Mutations in a minibinder against a dinitrogenase iron-molybdenum cofactor protein

The target, from a Candidatus Bathyarchaeota archaeon, had the sequence: MPSNFCLILHAQSHGRDTLNRKKFRIAVATNEKKELEDNVSEVFGRANTFTIVQIEDGEIQGVKLIENPAATYIHGAGPIVVKELVDLKIDLIIAPQFGPGASTILEQHGVTMIKAEAGTKVREAIQDALTHVHNRS

The starting 64-residue binder was: ESLQERLIKIFKEMPERAIETMLEFFAERNNLDDKELKKIFEEIKNGELSEDQLEYFLEMIDDQ

Here is the predicted structure of the unmutated complex.
């Protein structure tokens, strides 16, 4: 046990030198500016805000809020949001649904789409998404 | 009303940035260069797009 335990601890200690290996970003379509205390929006392309969460080794390391400039668009909100998510290098997007055009482009750029019920707390939606990603690996 | 007539009407009312963004993704998906993208933009204005192209643009515009 000690040699195997030391190897595990040594690998985790070396994590400071190789910490860049497991960082990713989650975006959540949200209603307000409450960040982790906010709720999942009823829409994707016209969501009022997006809450961006930095994940490192399964833990939340940072939270950022983005106001959606396309929230009031009659047409064309989806492309604007998808472009923003791609430019921000989002790995996972959480929303209640995704249109077919948006879905195609998100898939082509390697963005994982996770559906969460509108009104779900952001904290809960993120925990569910982290479980989903773990099970896929 | 034809799909082309509907698309042209919608484009007149869309923010230019949304149109540009939609076309950039179309060009990326189809490996089009700037010249080819310009040609497609003119084809939209002239109503000469294929049925598949029309459906692509309408789905992107009407995304919820």
């Amino acid at each position: 046990m000690p040699s195997n335990f030391c190897l595990i601890l040594h690998a985790q200690s070396h994590g400071r030198d190789t910490l860049n290996r497991k960082k990713f970003r989650i975006a959540v379509a949200t209603n307000e500016k409450k960040e982790l205390e906010d709720n999942v929006s009823e829409v994707f392309g016209r969501a009022n805000t997006f809450t961006i969460v930095q994940i490192e080794d399964g833990e939340i390391q940072g939270v950022k809020l983005i106001e959606n400039p396309a929230a009031t668009y009659i047409h064309g909100a989806g492309p604007i949001v998808v472009k923003e998510l791609v430019d921000l290098k989002i790995d996972l997007i959480i929303a209640p649904q995704f249109g077919p055009g948006a879905s195609t482009i998100l898939e082509q750029h390697g963005v994982t789409m996770i559906k969460a019920e509108a009104g779900t707390k952001v904290r809960e939606a993120i925990q569910d998404a982290l479980t989903h990603v773990h099970n896929r690996s | 009303e034809s799909l082309q007539e509907r698309l042209i009407k919608i484009f007149k009312e869309m923010p230019e940035r949304a149109i540009e963004t939609m076309l950039e993704f179309f060009a990326e998906r189809n490996n089009l260069d700037d010249k080819e993208l310009k040609k497609i933009f003119e084809e939209i204005k002239n109503g000469e797009l294929s049925e598949d192209q029309l459906e692509y643009f309408l789905e992107m515009i009407d995304d919820q």

The site on the target comprised two helical stretches, Gly78 to Lys83 and Pro100 to His109, and loops carrying Val43 to Arg46, Tyr73 to Gly76, and Gly99. The starting binder faced it mainly with helices 2 and 4 and its C-terminal tail. All structures and effects on binding were computed, and none was measured. Each variant was made from the best design so far, called the reference, and compared with it.

With F25Y/D62S, the complex was predicted to be far less stable. Binder Phe25, in helix 2, had rested against target Val82, Lys83, Ile105 and His109, and binder Asp62, in helix 4, had hydrogen-bonded to target His75. The variant could not be placed reliably, so its contacts were unknown. A hydroxyl may be unwelcome in that largely nonpolar patch, but the two mutations were not separated.

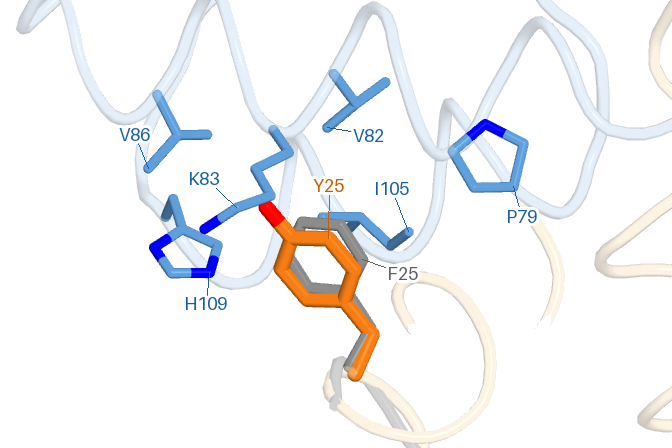
F25Y near target Val82, Lys83, Ile105 and His109, with the old side chain gray, the new one orange and target residues blue. Dashes in these pictures mark polar contacts in a single prediction; the text follows the consensus of the predictions, so the two can differ.

Following D63H/Q64W in the tail, the binder was predicted to bind less tightly. His63 touched target Pro100 in place of the hydrogen bond from Asp63 to target Gly99. Trp64 gave up a backbone bond to target Gly45 and settled among target Pro79, Val82 and Gly101. Binder Met60 lost Gly101, and binder Ile61 lost its backbone bond to target Gly76, suggesting that the large indole disturbed helix 4.

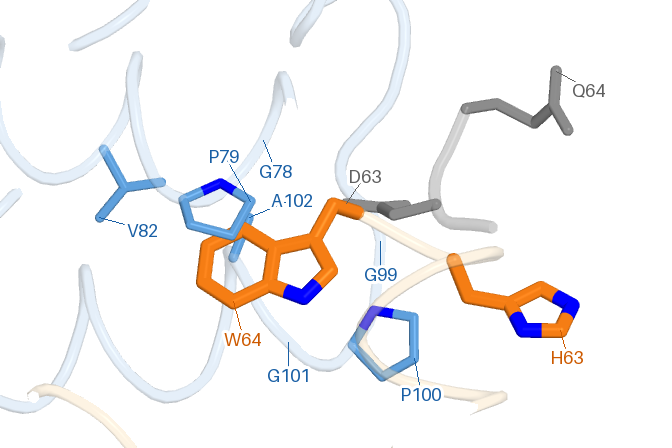
D63H/Q64W near target Pro79, Val82, Gly99 and Pro100, with the old binder laid onto the new pose.

When T21V/M60F/I61A was applied, predicted binding went up, and this variant became the reference. Binder Phe60 kept the methionine's contacts with target Pro79, Gly101 and Ile105 and added Val82 and Ala102, plausibly filling a hydrophobic hollow more completely. Val21, in helix 2, met target Pro79 and Lys83 as threonine had, without the hydroxyl. Ala61 gave up contact with target His75 but kept the backbone bond to Gly76, while binder Glu13 gained a hydrogen bond to His75. No single mutation could be credited.

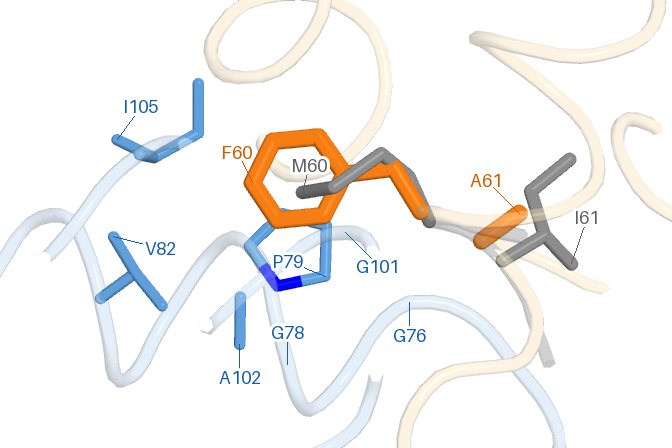
M60F/I61A near target Gly76, Pro79, Val82, Ala102 and Ile105.

With E24D/F25V/A61V present, the binder's modelled hold on the target loosened greatly, and no trustworthy arrangement emerged. The mutations shortened Glu24, which had formed a salt bridge with target Lys83, removed the ring of Phe25, and enlarged the residue bonded to target Gly76. Both new valines also favor helices less than the residues they replaced. Any of these could have contributed.

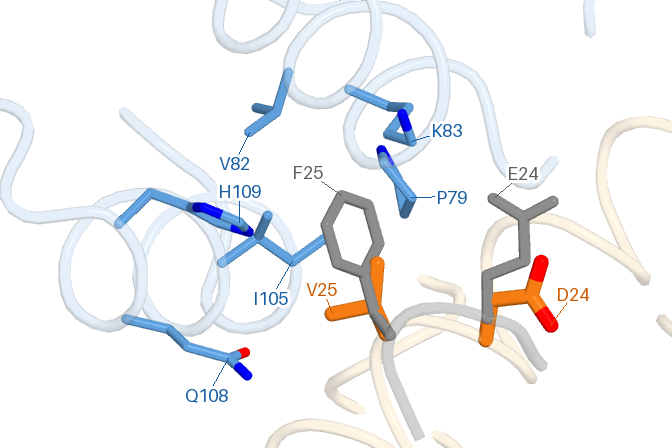
E24D/F25V near target Val82, Lys83, Ile105 and His109.

Carrying R17M, the binder held steady in predicted affinity, and the reference was kept. Methionine lay against target Ile80 just as arginine had, suggesting that this helix 2 position contributed through its aliphatic chain and did not need a charge.

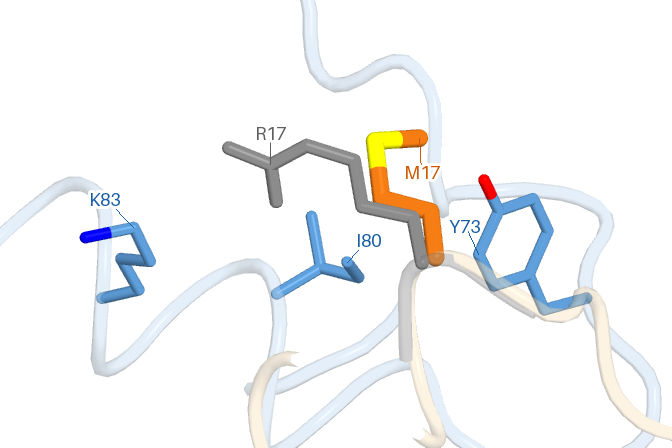
R17M near target Tyr73, Ile80 and Lys83.

E13Q/Y56F likewise made no clear difference to predicted complex formation. Gln13, in helix 1, preserved the hydrogen bond to target His75, and Phe56, in helix 4, made fuller contact with target Ile105 than tyrosine had. Binder Arg17 lost target Ile80, however, and binder Asp63 lost a hydrogen bond to target Gly101, perhaps offsetting any benefit.

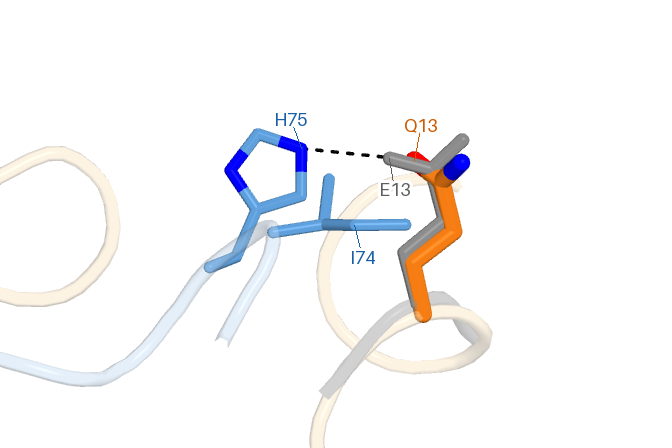
E13Q beside target Ile74 and His75.

With F25G/R29K/D63Q, the complex was computed to be less stable. Gly25 retained only a trace of contact with target Ile105. Binder Asp63 had accepted hydrogen bonds from the backbone of target Gly101 and Ala102, whereas Gln63 merely grazed the area. Lys29, in helix 2, reached target Thr104, but binder Glu13 and Glu24 lost their polar partners. Removing both the ring and the tail's carboxylate probably outweighed the new contacts.

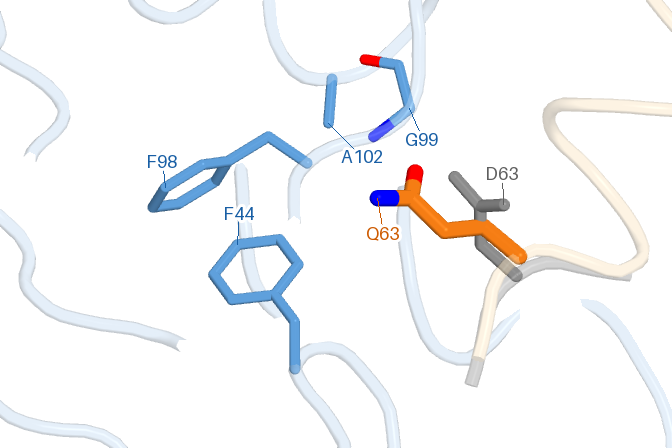
D63Q near target Phe44, Phe98, Gly99 and Ala102, with the old binder laid onto the new pose.

Following I10Y/Y56T/Q64V, the binder was expected to bind far less tightly. Tyr10, in helix 1, still touched target His75, but Thr56 made no lasting contact. Val64 only brushed target Arg46, losing the backbone bonds of Gln64 to target Phe44 and Gly45, and binder Asp62 lost its bond to His75. The tail appeared to have shifted, though the mutation responsible was unclear.

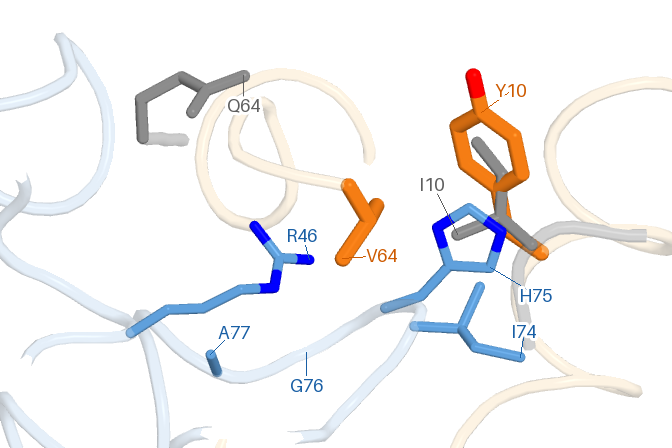
I10Y/Q64V near target Arg46, His75 and Gly76, with the old binder laid onto the new pose.

When E13Q/D62M was applied, predicted binding stayed flat. Gln13 still touched target His75 and Met62 skimmed it, but neither hydrogen-bonded to it. Binder Gln64 gained a backbone bond to target Arg46, while binder Asp63 lost Gly101. The hydrogen bonds to His75 therefore seemed dispensable.

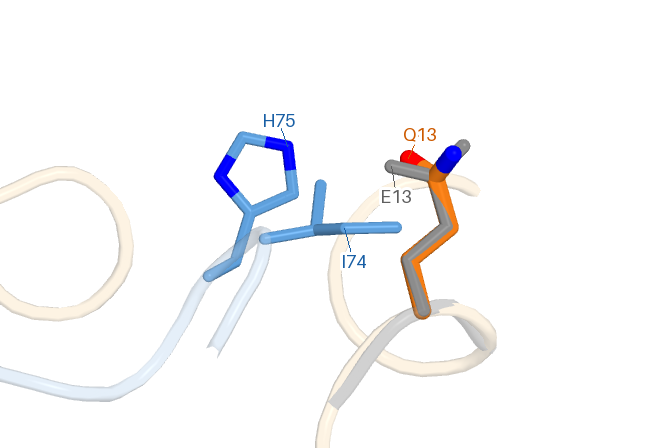
E13Q next to target Ile74 and His75.

With F60R present, the modelled hold loosened. Arginine touched only target Gly101, abandoning Pro79, Val82, Ala102 and Ile105. As a lone mutation, it tied the loss to binder position 60, where a flexible, charged side chain presumably could not replace a ring in nonpolar surroundings.

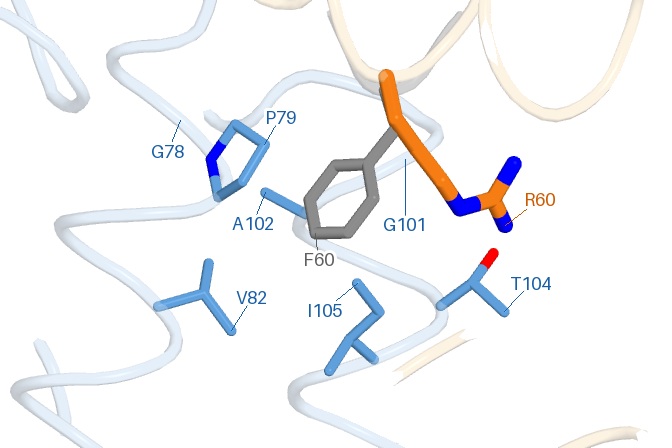
F60R near target Pro79, Val82, Gly101, Ala102 and Ile105.

Carrying E13D/A61R/D62E, the binder fell sharply in predicted affinity. The shorter Asp13 hardly reached target His75, and neither Arg61 nor Glu62 kept a stable contact. The backbone bond from binder position 61 to target Gly76 disappeared, as did the contacts of binder Asp63 with Gly101. Arginine may have been too bulky for so close an approach between backbones.

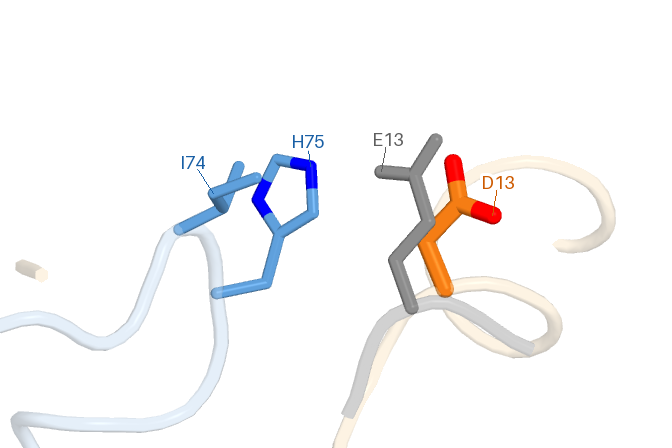
E13D beside target Ile74 and His75.

E13L/F25L/Y56E produced a loss in predicted complex formation. Leu13 touched target His75 without a hydrogen bond, and Glu56 did not engage the target. Leu25 kept target Val82 and Ile105 and added Pro79, but no longer reached Lys83 or His109, and binder Phe60 lost Val82. Hydrophobicity alone may not have sufficed at position 25, although a new charge near Ile105 was another possible cause.

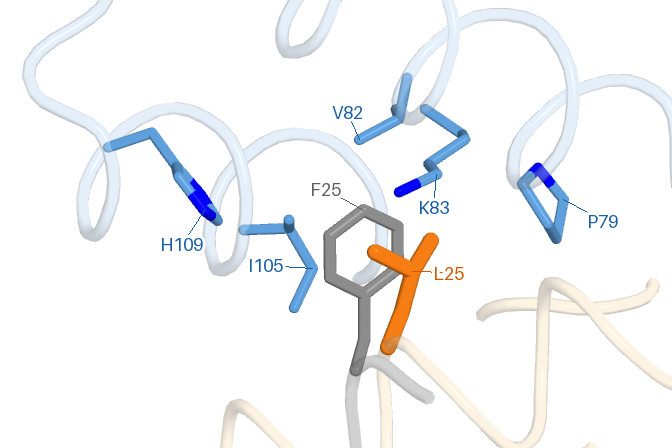
F25L near target Pro79, Val82, Lys83, Ile105 and His109.

With I10L/E13M/R29I, the complex was predicted to be about as stable as before. Leu10 and Met13 both lay against target His75, which evidently accepted nonpolar neighbors. Ile29 made firm contact with target Ile105, where arginine had only skirted Thr104 and Gln108. Losses elsewhere, including the salt bridge from binder Glu24 to target Lys83, may have cancelled that addition.

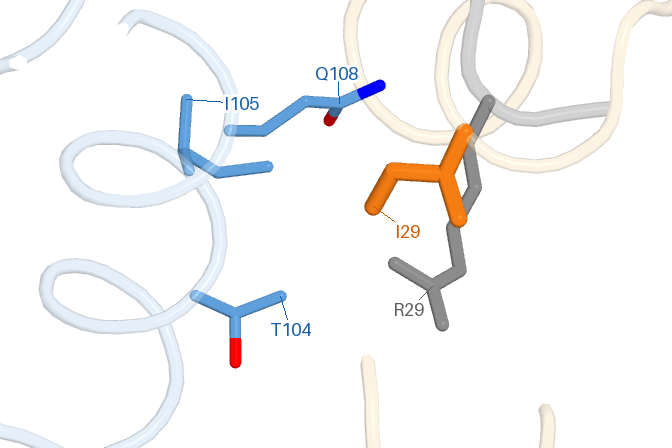
R29I near target Thr104, Ile105 and Gln108.

Following E13K/Y56F/D62E, the binder was expected to bind about as tightly as the reference. Lys13 touched target His75 despite the reversed charge, Glu62 lost the aspartate's hydrogen bond to it, and Phe56 again met target Ile105. Tolerance of Glu62 here pointed to Arg61 or Asp13 as the likelier cause of the fall with E13D/A61R/D62E.

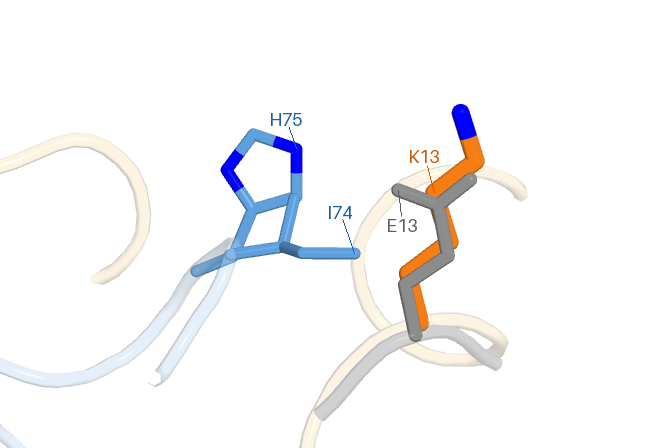
E13K beside target Ile74 and His75.

When R29L/D63E was applied, predicted binding rose, and this variant became the reference. Leu29 lay against target Thr104 and Ile105, extending the nonpolar face of helix 2, although binder Phe25 lost target His109. Glu63 kept the hydrogen bonds to the backbone of target Gly101 and Ala102 and added contact with Pro100. These residues begin a helix, where free amide groups suit a carboxylate, and the longer side chain may have fitted better. The two contributions were not separated.

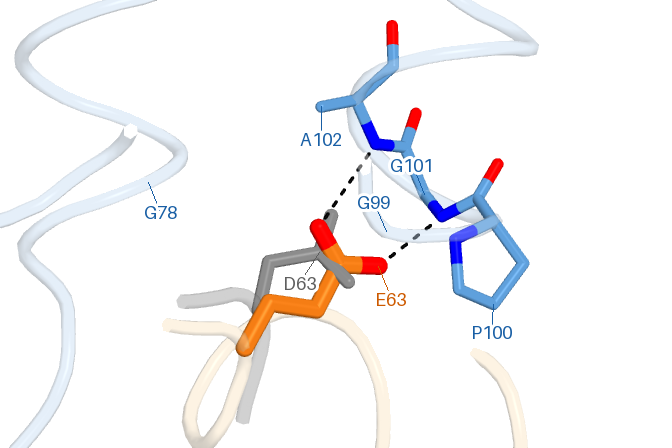
D63E near target Gly99, Pro100, Gly101 and Ala102.

With E24Y/F25V/E59I present, the modelled hold loosened greatly. Tyr24 lost the salt bridge to target Lys83, Val25 retained only target Ile105, and Ile59, in helix 4, drew back from target Pro100. Binder Phe60, though unchanged, lost target Val82, Ala102 and Ile105, suggesting that the two phenylalanines worked as one hydrophobic cluster.

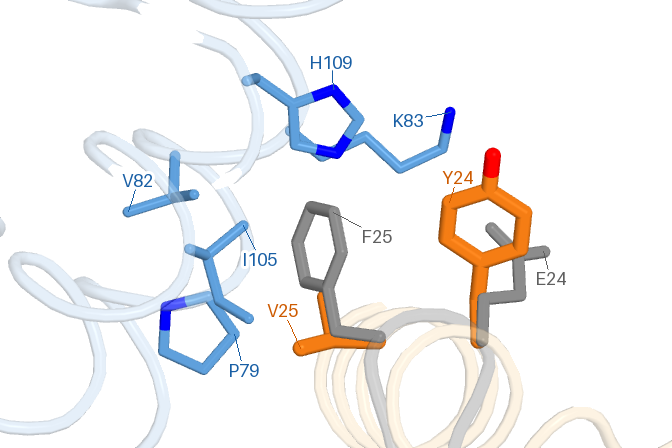
E24Y/F25V near target Pro79, Val82, Lys83 and Ile105.

Carrying L29Y/E59D/E63R, the binder dropped steeply in predicted affinity. Tyr29 kept target Thr104 but lost Ile105. Arg63 touched only target Gly99 and forfeited the hydrogen bonds to Gly101 and Ala102, consistent with a positive charge being poorly suited to the start of a helix. Asp59 gained a bond to the Gly101 backbone, which evidently did not compensate.

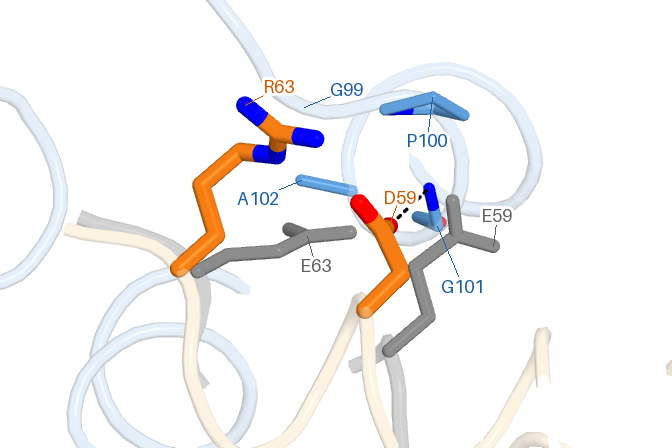
E59D/E63R near target Gly99, Pro100, Gly101 and Ala102.

I8L brought a gain in predicted complex formation and was carried into the reference. Neither residue at this helix 1 position made lasting contact with the target. Binder Phe60 added target Gly78, while binder Gln64 lost a hydrogen bond to target Arg46. The contacts did not explain the gain, although leucine may have improved the binder's own helix or core.

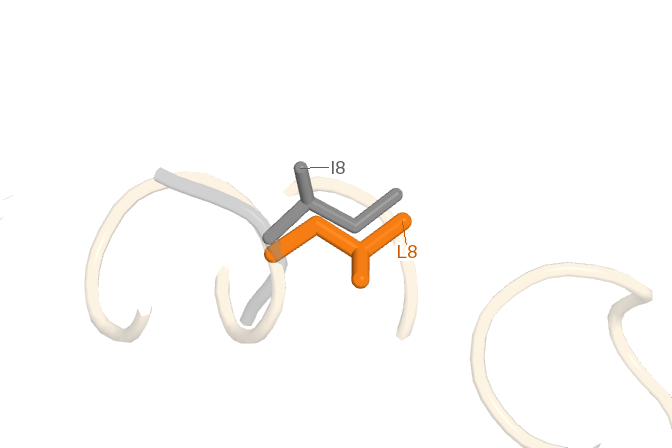
I8L, with no target residue close enough to be drawn.

With L29R/A61I, which restored two starting residues, the complex was predicted to be far less stable. Arg29 lost the leucine's contacts with target Thr104 and Ile105, while Ile61 kept the backbone bond to target Gly76. Polar contacts regained by binder Glu24 and Gln64 did not make up the difference. The result supported Leu29 and Ala61 as a pair without showing which mattered more.

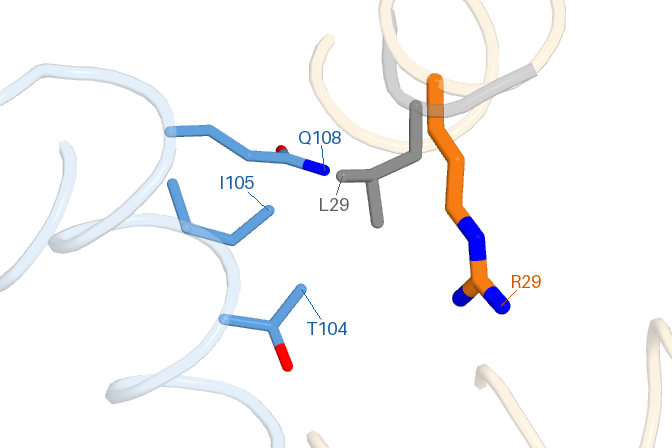
L29R near target Thr104, Ile105 and Gln108.

The best design carried I8L/T21V/R29L/M60F/I61A/D63E. It had a confidently modelled interface and was predicted to bind far better than the starting binder. Its sequence was: ESLQERLLKIFKEMPERAIEVMLEFFAELNNLDDKELKKIFEEIKNGELSEDQLEYFLEFADEQ

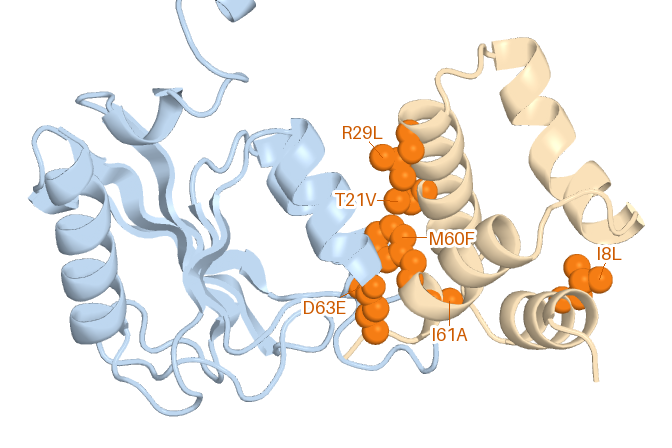
The whole final complex, with the target pale blue, the binder pale orange and side chains that differ from the start shown as orange spheres.

Overall, the predictions favored a continuous nonpolar surface over target Pro79, Val82 and Ile105. Binder Phe60 and Phe25 formed its center, with Val21 and Leu29 at the edges. Arginine at position 60 was unfavorable on its own, and every variant that replaced Phe25 fared worse, although each carried other mutations. The predictions also favored a small residue at binder position 61, next to target Gly76, and an acidic residue at 63, glutamate in the best design, facing the backbone of target Gly101 and Ala102. Leucine at binder position 8 helped without touching the target.

The margins were more permissive: binder positions 13 and 62, around target His75, accepted varied side chains, and position 17 accepted methionine against target Ile80. The predictions argued against shrinking or charging the central aromatic residues, enlarging Ala61, or removing the carboxylate at 63, and more tentatively against hydrophobic replacements for the terminal Gln64.